# Side-chain substitutions in a minibinder against RsmD

The target is the 16S rRNA (guanine(966)-N(2))-methyltransferase RsmD from Flavobacteriales.

Target sequence: MRIISGSLKGKRITAPTNLPVRPTTDFAKEALFNILNNQWYFDEITVLDLFSGIGSISLEFASRGAKKVTSVDSFTGCIKFLDETAKKLELDNIINTQKADAIKYVAKKAIKGYDIVFADPPYDLSAEDYEKLLNGILENEWLEEGGNFVLEHPDSIKFENHPRFVQHKKYGNVHFSFFE

Starting binder sequence: MSIVERLFARVARLVEELADSGNDLALQARLIAQAKEVLVELEARAAEDAAHRRKIRRYARIVRFHERKRERKQ

A model of the two together, with the target as the first chain:
Amino acid sequence: MRIISGSLKGKRITAPTNLPVRPTTDFAKEALFNILNNQWYFDEITVLDLFSGIGSISLEFASRGAKKVTSVDSFTGCIKFLDETAKKLELDNIINTQKADAIKYVAKKAIKGYDIVFADPPYDLSAEDYEKLLNGILENEWLEEGGNFVLEHPDSIKFENHPRFVQHKKYGNVHFSFFE
Amino acid sequence: MSIVERLFARVARLVEELADSGNDLALQARLIAQAKEVLVELEARAAEDAAHRRKIRRYARIVRFHERKRERKQ
């Protein structure tokens, strides 16, 4: 994976080949962060990264100066890799890793909200599990006042009729739906 | 089109103009002031509805982003 901007701009990070990693789309990541960069000062925000994987999104937020990033993934190898990578890059004061099932994690009431919540679940997630994820984030106070939830999803599911829906962006086969 | 819908449309256009304003600090100050006036009116007319409150907060955050961006350039 490649860091696009911030303190680590241009740095390439190679994950072990034995980790379950969806191919990174630099195009989609760049497009997402161009949208966010026009609405947020990253050094003032807290981020929750659900289904963080090897941390492509978490590391980008940290490189751009996010105050805090909480990275949640259920796969131990991914969490260990991200934790070690954050320490090596001196980002461990920003990135906090949590080994957890993301849907169960947000089913609990939040202690505090985040300015941005991002989720990139497996593309084979059921419609029922998308609903649980959305309800957890939006109803259990995981979003700080004025915050946004950004969901990456395939073309097979649509959210424009959801009462908390804000906008939808498509970049190739990658979709981002925004909620508030 | 209702008054509230017109006000939301106006703040949306002002935010778009702010995004396209480049380094024109005087234009940015005018657009920010106009957007703040619209948001005050929206608060007075539409804050009882939860969906409207969330939309007002989103635009208020974006306007504040542009305000801080302009301040850092000074």
């Amino acid at each position: 994976m490649r860091i696009i901007s911030g303190s680590l701009k241009g740095k390439r990070i190679t994950a072990p080949t034995n980790l379950p990693v969806r191919p990174t789309t630099d195009f989609a990541k760049e497009a997402l962060f161009n949208i966010l960069n026009n609405q947020w000062y990253f050094d003032e925000i807290t981020v929750l990264d659900l289904f963080s994987g090897i941390g492509s999104i978490s590391l980008e937020f940290a490189s751009r100066g996010a105050k805090k990033v909480t990275s949640v993934d259920s796969f131990t190898g991914c969490i260990k890799f991200l934790d070690e990578t954050a320490k090596k890059l001196e980002l461990d004061n920003i990135i906090n890793t949590q080994k957890a099932d993301a849907i169960k994690y947000v089913a609990k009431k939040a202690i505090k909200g985040y300015d941005i919540v991002f989720a990139d679940p497996p593309y084979d997630l059921s419609a029922e599990d998308y609903e649980k994820l959305l309800n957890g984030i939006l109803e259990n106070e995981w979003l700080e006042e004025g915050g946004n939830f950004v969901l990456e999803h395939p073309d097979s599911i649509k959210f424009e009729n959801h009462p908390r829906f804000v906008q939808h962006k498509k970049y190739g086969n990658v979709h981002f739906s925004f909620f508030e | 089109m209702s008054i509230v819908e017109r006000l939301f449309a106006r703040v949306a256009r002002l935010v778009e103009e702010l995004a396209d304003s480049g380094n024109d600090l005087a234009l940015q100050a005018r657009l920010i002031a106009q957007a703040k006036e619209v948001l005050v009116e929206l608060e007075a007319r539409a804050a009882e509805d939860a969906a409207h409150r969330r939309k007002i907060r989103r635009y208020a955050r974006i306007v504040r982003f542009h305000e801080r961006k302009r301040e850092r350039k000074q």

All structures here are computed models, and every effect on binding is an estimate that no experiment has tested.

## Target R164, E180 and the loop at Y41

The starting design is the first baseline, the best design so far against which a variant is judged. Trial 1 makes the substitution R54Q in the binder's third helix, where the arginine rests against target R164 and E180, close to the positive charge of R164. Predicted engagement of the target by the R54Q variant wanes.

The variant cannot be placed reliably on the target, so its contacts are unknown. Glutamine removes an apparent charge repulsion, but the arginine's reach or its attraction to nearby acidic groups may matter more. The baseline keeps R54.

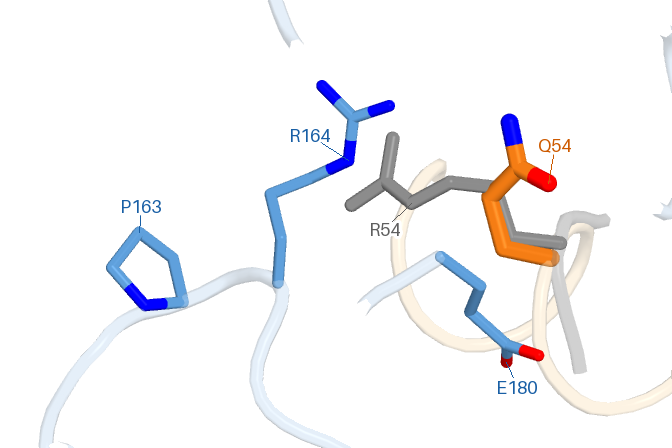
R54Q near target P163, R164 and E180, with the old side chain in gray, the new one in orange and target residues in blue. Here and below, any dashes link polar atoms that lie close in one sampled model; some don't hold up in repeat predictions, and the text doesn't count them.

Trial 2, F65Y, adds a hydroxyl to a ring farther along the same helix, which lies against target N38, Q39, W40 and Y41. With F65Y, the modeled complex seems about as tightly bound as the baseline.

The tyrosine keeps those neighbors and forms a hydrogen bond to the backbone of target N37. Binder R53 and R64 gain salt bridges to target E145 and E44, respectively, while binder R54, R58 and I62 lose their respective packing against target E180, V166 and Q39. These gains and losses may cancel, and F65 stays.

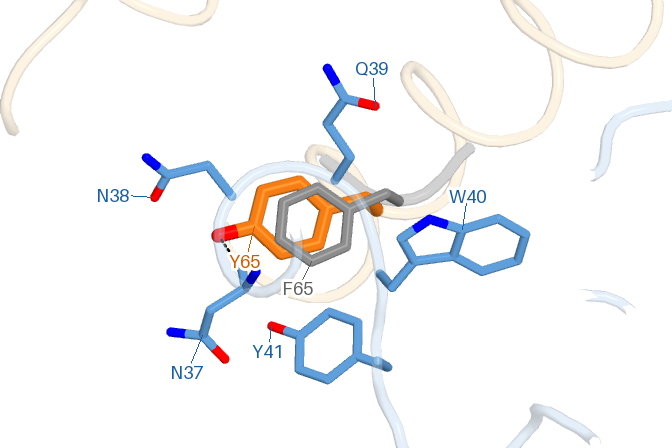
F65Y beside target N37, N38, Q39, W40 and Y41.

Trial 3, K55Y, replaces a third-helix lysine that only grazes target E180. Following K55Y, the complex shows impaired predicted binding.

No dependable bound arrangement emerges. The lysine may offer a useful positive charge near the target's glutamate even with little direct contact, and it remains in the baseline.

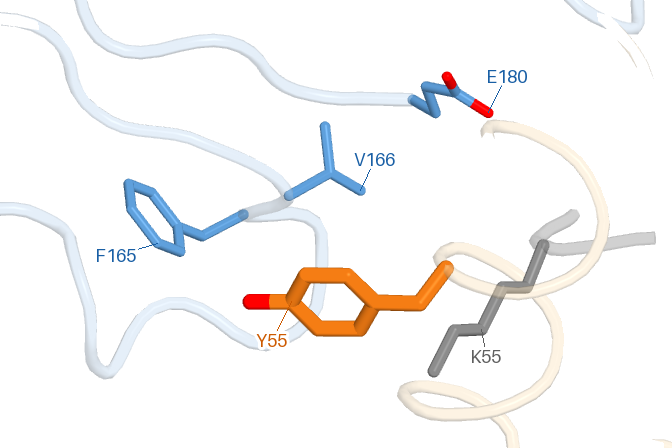
K55Y with target F165, V166 and E180.

Trial 4 puts an aromatic ring in place of the binder arginine that touches target R164 and E180. The change is R54Y, and the binder's predicted hold on the target is looser.

Tyrosine can stack against an arginine such as target R164, but the model gives no trustworthy placement to support that here. A rigid, neutral ring may be a poor stand-in for a flexible, charged chain. The substitution is dropped.

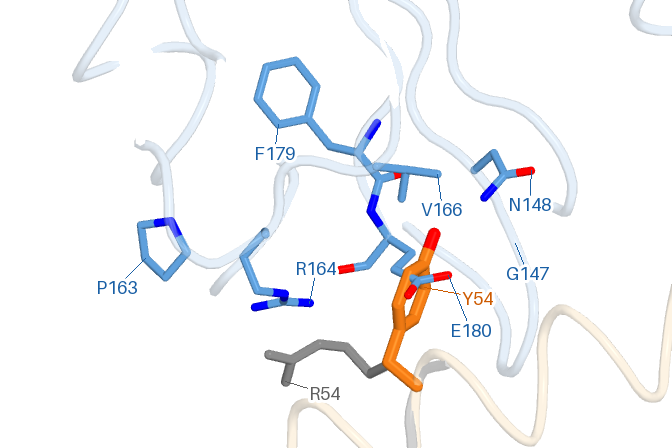
R54Y, laid onto the baseline's pose, among target residues including N148, R164, V166 and E180.

Trial 5 combines R54Y with K55N, replacing both the arginine against target R164 and E180 and the lysine at the edge of E180. Computed engagement of the target by the double variant weakens.

Its position on the target is uncertain. R54Y is already unfavorable alone, so the effect of K55N cannot be separated, beyond its failure to rescue the tyrosine. Neither substitution is carried forward.

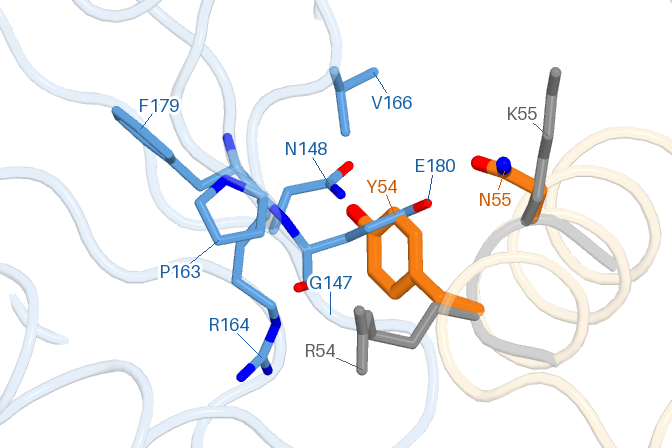
R54Y and K55N, laid onto the baseline's pose, near target residues including R164, V166, F179 and E180.

Trial 6, R54D, reverses the charge of the binder side chain lying against target R164 and E180. With R54D, the modeled complex seems more loosely bound.

Aspartate could in principle pair with target R164, but no reliable interface is predicted. It is much shorter than arginine and may also be repelled by target E180. The baseline is unchanged.

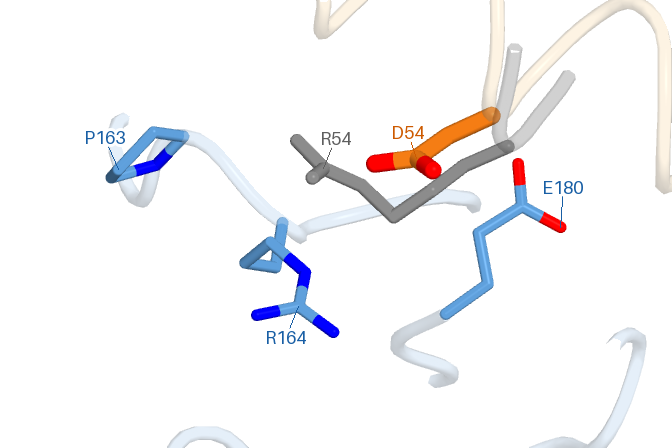
R54D near target P163, R164 and E180.

Trial 7, R54F, exchanges the same arginine, with its contacts to target R164 and E180, for a nonpolar ring. Following R54F, the complex is predicted to bind less well.

The new contacts cannot be read with confidence. Since phenylalanine and tyrosine both fall short, the tyrosine's hydroxyl is unlikely to be the main problem, and loss of the arginine is the simpler explanation. R54 stays.

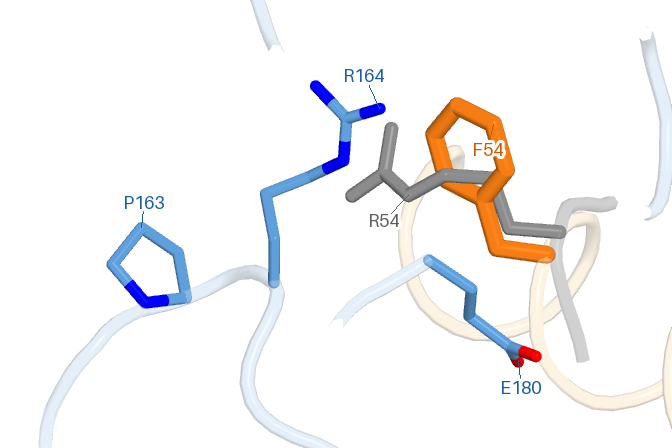
R54F alongside target P163, R164 and E180.

Trial 8 returns to the binder lysine that brushes target E180. The change is K55M, and the expected effect is a looser hold on the target.

The model settles on no convincing placement. Methionine has roughly the length and flexibility of lysine but, like tyrosine, lacks its charge, which suggests that charge is what position 55 contributes. The lysine is retained.

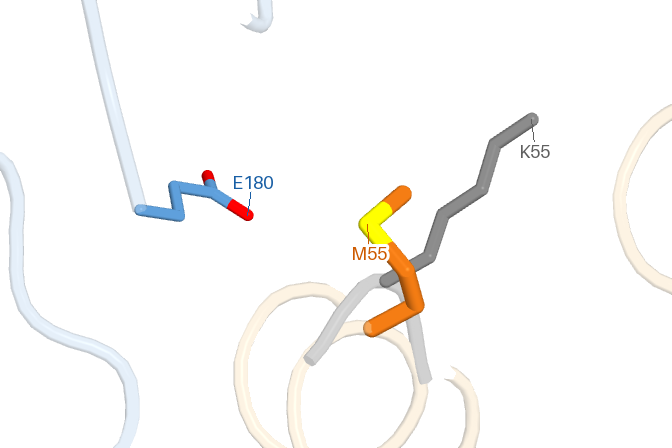
K55M next to target E180.

## Positions on and off the contact face

Trial 9, L27R, alters a leucine in the binder's second helix that has no consistent contact with the target. Predicted engagement by the L27R variant persists essentially unchanged.

The arginine finds no lasting partner either, probably because it lies too far from the target. The baseline keeps L27.

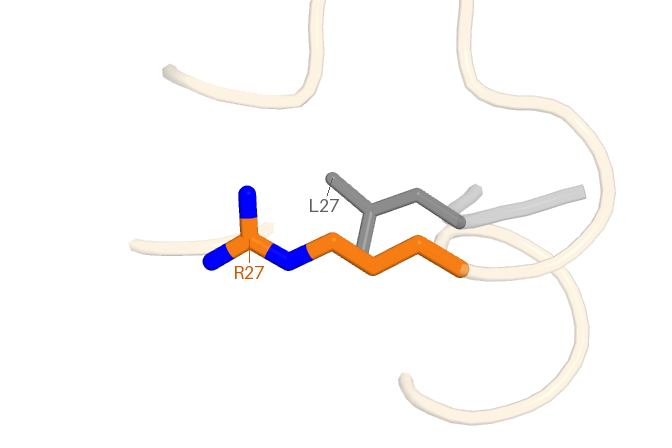
L27R, with no target residue close enough to be drawn.

Trial 10, R54K, keeps the positive charge of the binder residue against target R164 and E180 while changing its shape. With R54K, the modeled complex seems less tightly bound.

The bound geometry is unresolved, but the comparison suggests that charge alone is not enough at position 54. Arginine's flat guanidinium group can stack against another arginine despite their like charges, which lysine's amino group cannot do in the same way. The substitution is set aside.

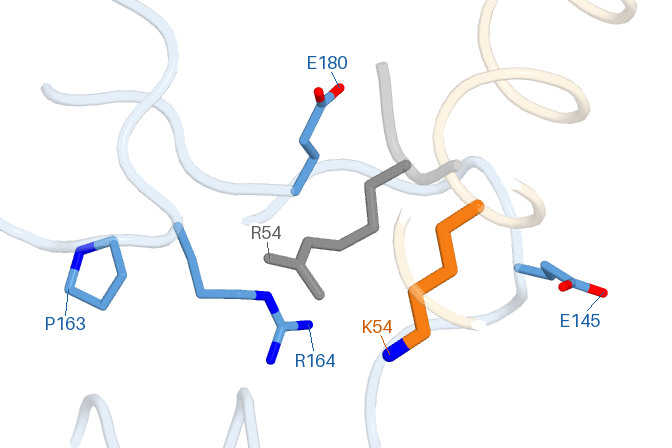
R54K among target E145, P163, R164 and E180.

Trial 11, H52R, changes a histidine early in the binder's third helix that makes no sustained contact with the target. Following H52R, the complex shows about the same predicted binding.

The new arginine also stays out of steady contact. As with L27R, extra positive charge seems to add little without a partner, and H52 remains.

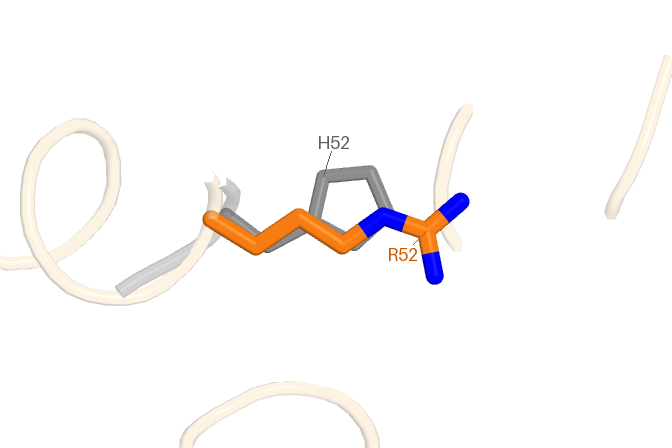
H52R, with no target residue near enough to show.

Trial 12 places proline where the binder's arginine meets target R164 and E180. The change is R54P, and the computed hold on the target is looser.

No credible bound structure results. Besides removing the arginine, proline lacks the backbone amide hydrogen that helical hydrogen bonding uses, so it may also distort the helix. The starting design is still the baseline.

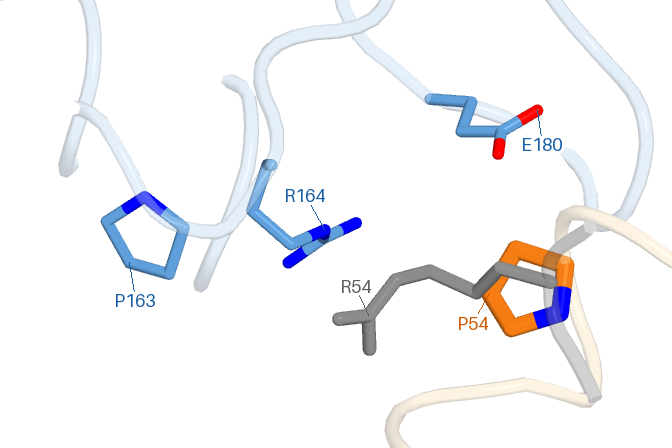
R54P near target P163, R164 and E180.

## From target E180 to Q39 and Y41

Trial 13 makes two substitutions in the third helix, R58K and I62W. Binder R58 lies against target V166 and E180 and forms a salt bridge with the latter, while binder I62 touches target Q39. Predicted engagement of the target by this variant intensifies greatly.

K58 keeps the packing and salt bridge with target E180 but no longer touches V166, and W62 rests on target Q39. Elsewhere, binder R53 gains packing and a salt bridge with target E145, binder R54 shifts its packing from target E180 to E145, and binder R57 loses its salt bridge to E145.

The gain could come from a better fit against target Q39, from the lysine, or from the rearrangement around target E145. Neither substitution is tested alone, so neither can take the credit. Both enter the new baseline.

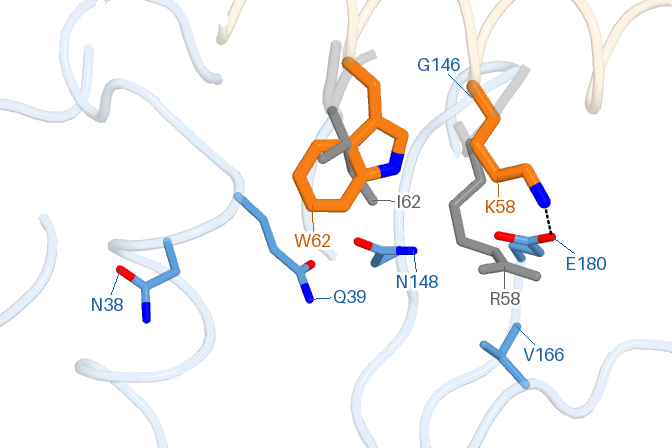
R58K and I62W with target residues including N38, Q39, V166 and E180.

Trial 14, R72E, reverses a charge near the end of the binder's third helix. In the current baseline R72 lies against target Y41, without the salt bridges to target D43 and E44 that it makes in the starting design. With R72E, the modeled complex seems more tightly bound.

The glutamate preserves the packing against target Y41 and adds a hydrogen bond to it. That bond plausibly explains the gain, especially as the arginine has no salt bridge left to lose. E72 joins the baseline.

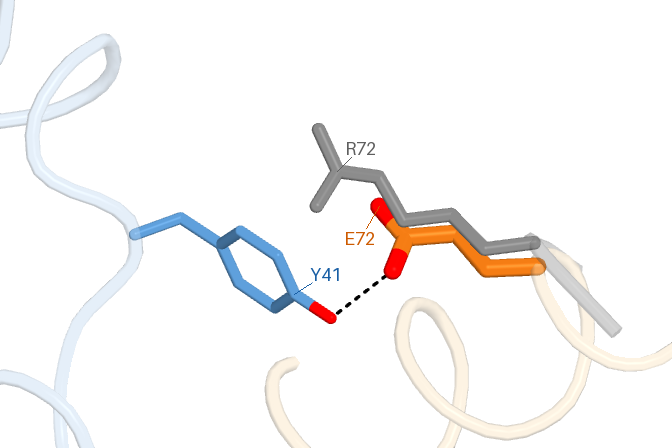
R72E beside target Y41.

Trial 15, W62L, puts a smaller hydrophobic side chain in place of the binder tryptophan resting on target Q39. Following W62L, the complex shows improved predicted binding.

Leucine touches the same target residue, so the contacts do not explain the difference. It may fit the space more easily, and the large ring appears unnecessary. L62 is carried forward with K58 and E72.

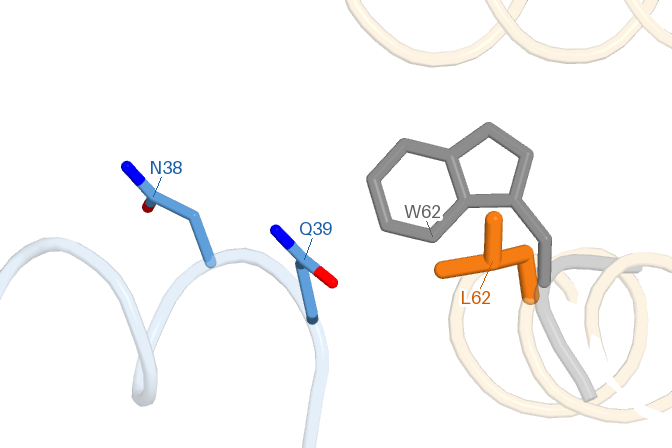
W62L next to target N38 and Q39.

## Between target E145 and R164

Trial 16, R54E, replaces the binder arginine that now lies against target E145 and R164, still close to the latter's positive charge. The change leaves the binder's predicted hold on the target far looser.

The glutamate makes only glancing contact with target G146 and R164, and binder R53 loses its packing against target E145. Lost packing and repulsion from E145 probably outweigh any attraction to target R164. The baseline keeps R54.

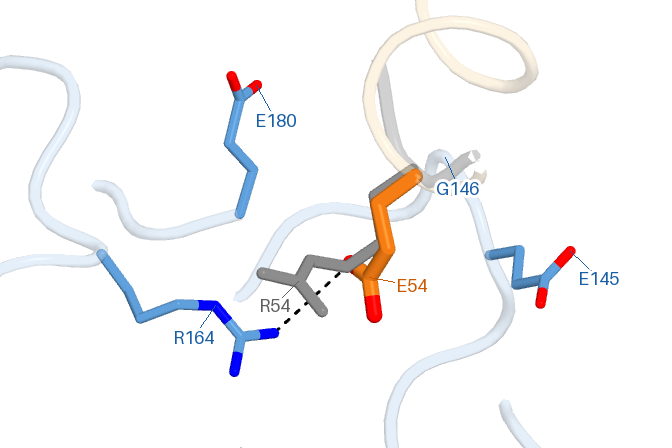
R54E among target E145, G146, R164 and E180.

## The interface as a whole

The best design of the series comes from trial 15 and differs from the start by R58K, I62L and R72E. It is predicted to bind far better than the starting design, and its interface is modeled with confidence.

Final binder sequence: MSIVERLFARVARLVEELADSGNDLALQARLIAQAKEVLVELEARAAEDAAHRRKIRKYARLVRFHERKREEKQ

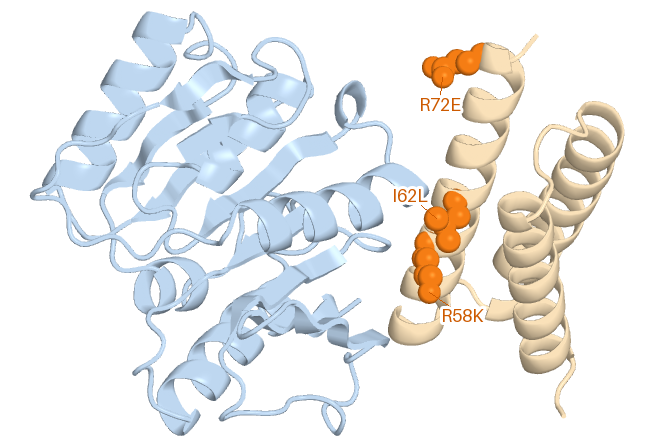
The whole final complex, with the target in pale blue, the binder in pale orange and the side chains that differ from the start as orange spheres.

The predictions favor a binder that meets this target along one helix, beginning with basic side chains facing target E145 and E180. Binder R53 forms a salt bridge with target E145, binder R54 and R57 lie against the same glutamate, and binder K58 pairs with target E180. Position 54 favors arginine over every replacement tried, despite the nearby target R164, and position 55 favors lysine over tyrosine or methionine.

In the middle of the contact face, binder R61 forms hydrogen bonds to the backbone of target Q39 and G146 and rests on target W40, although no trial tests its importance. Position 62 favors leucine over tryptophan against target Q39, while leucine and isoleucine are never compared directly. At position 65, an aromatic ring covers target N38 through Y41, with phenylalanine and tyrosine faring about equally.

Toward the helix's end, binder R68 forms salt bridges with target D43 and E44, and binder K69 makes a backbone hydrogen bond with target Y41. Neither is varied here. Position 72 favors glutamate over arginine, probably for its hydrogen bond to target Y41.

The predictions argue against replacing binder R54, even with lysine or with an acid that looks complementary to target R164, and against removing the charge at position 55. They show no benefit from adding arginine at positions that do not reach the target.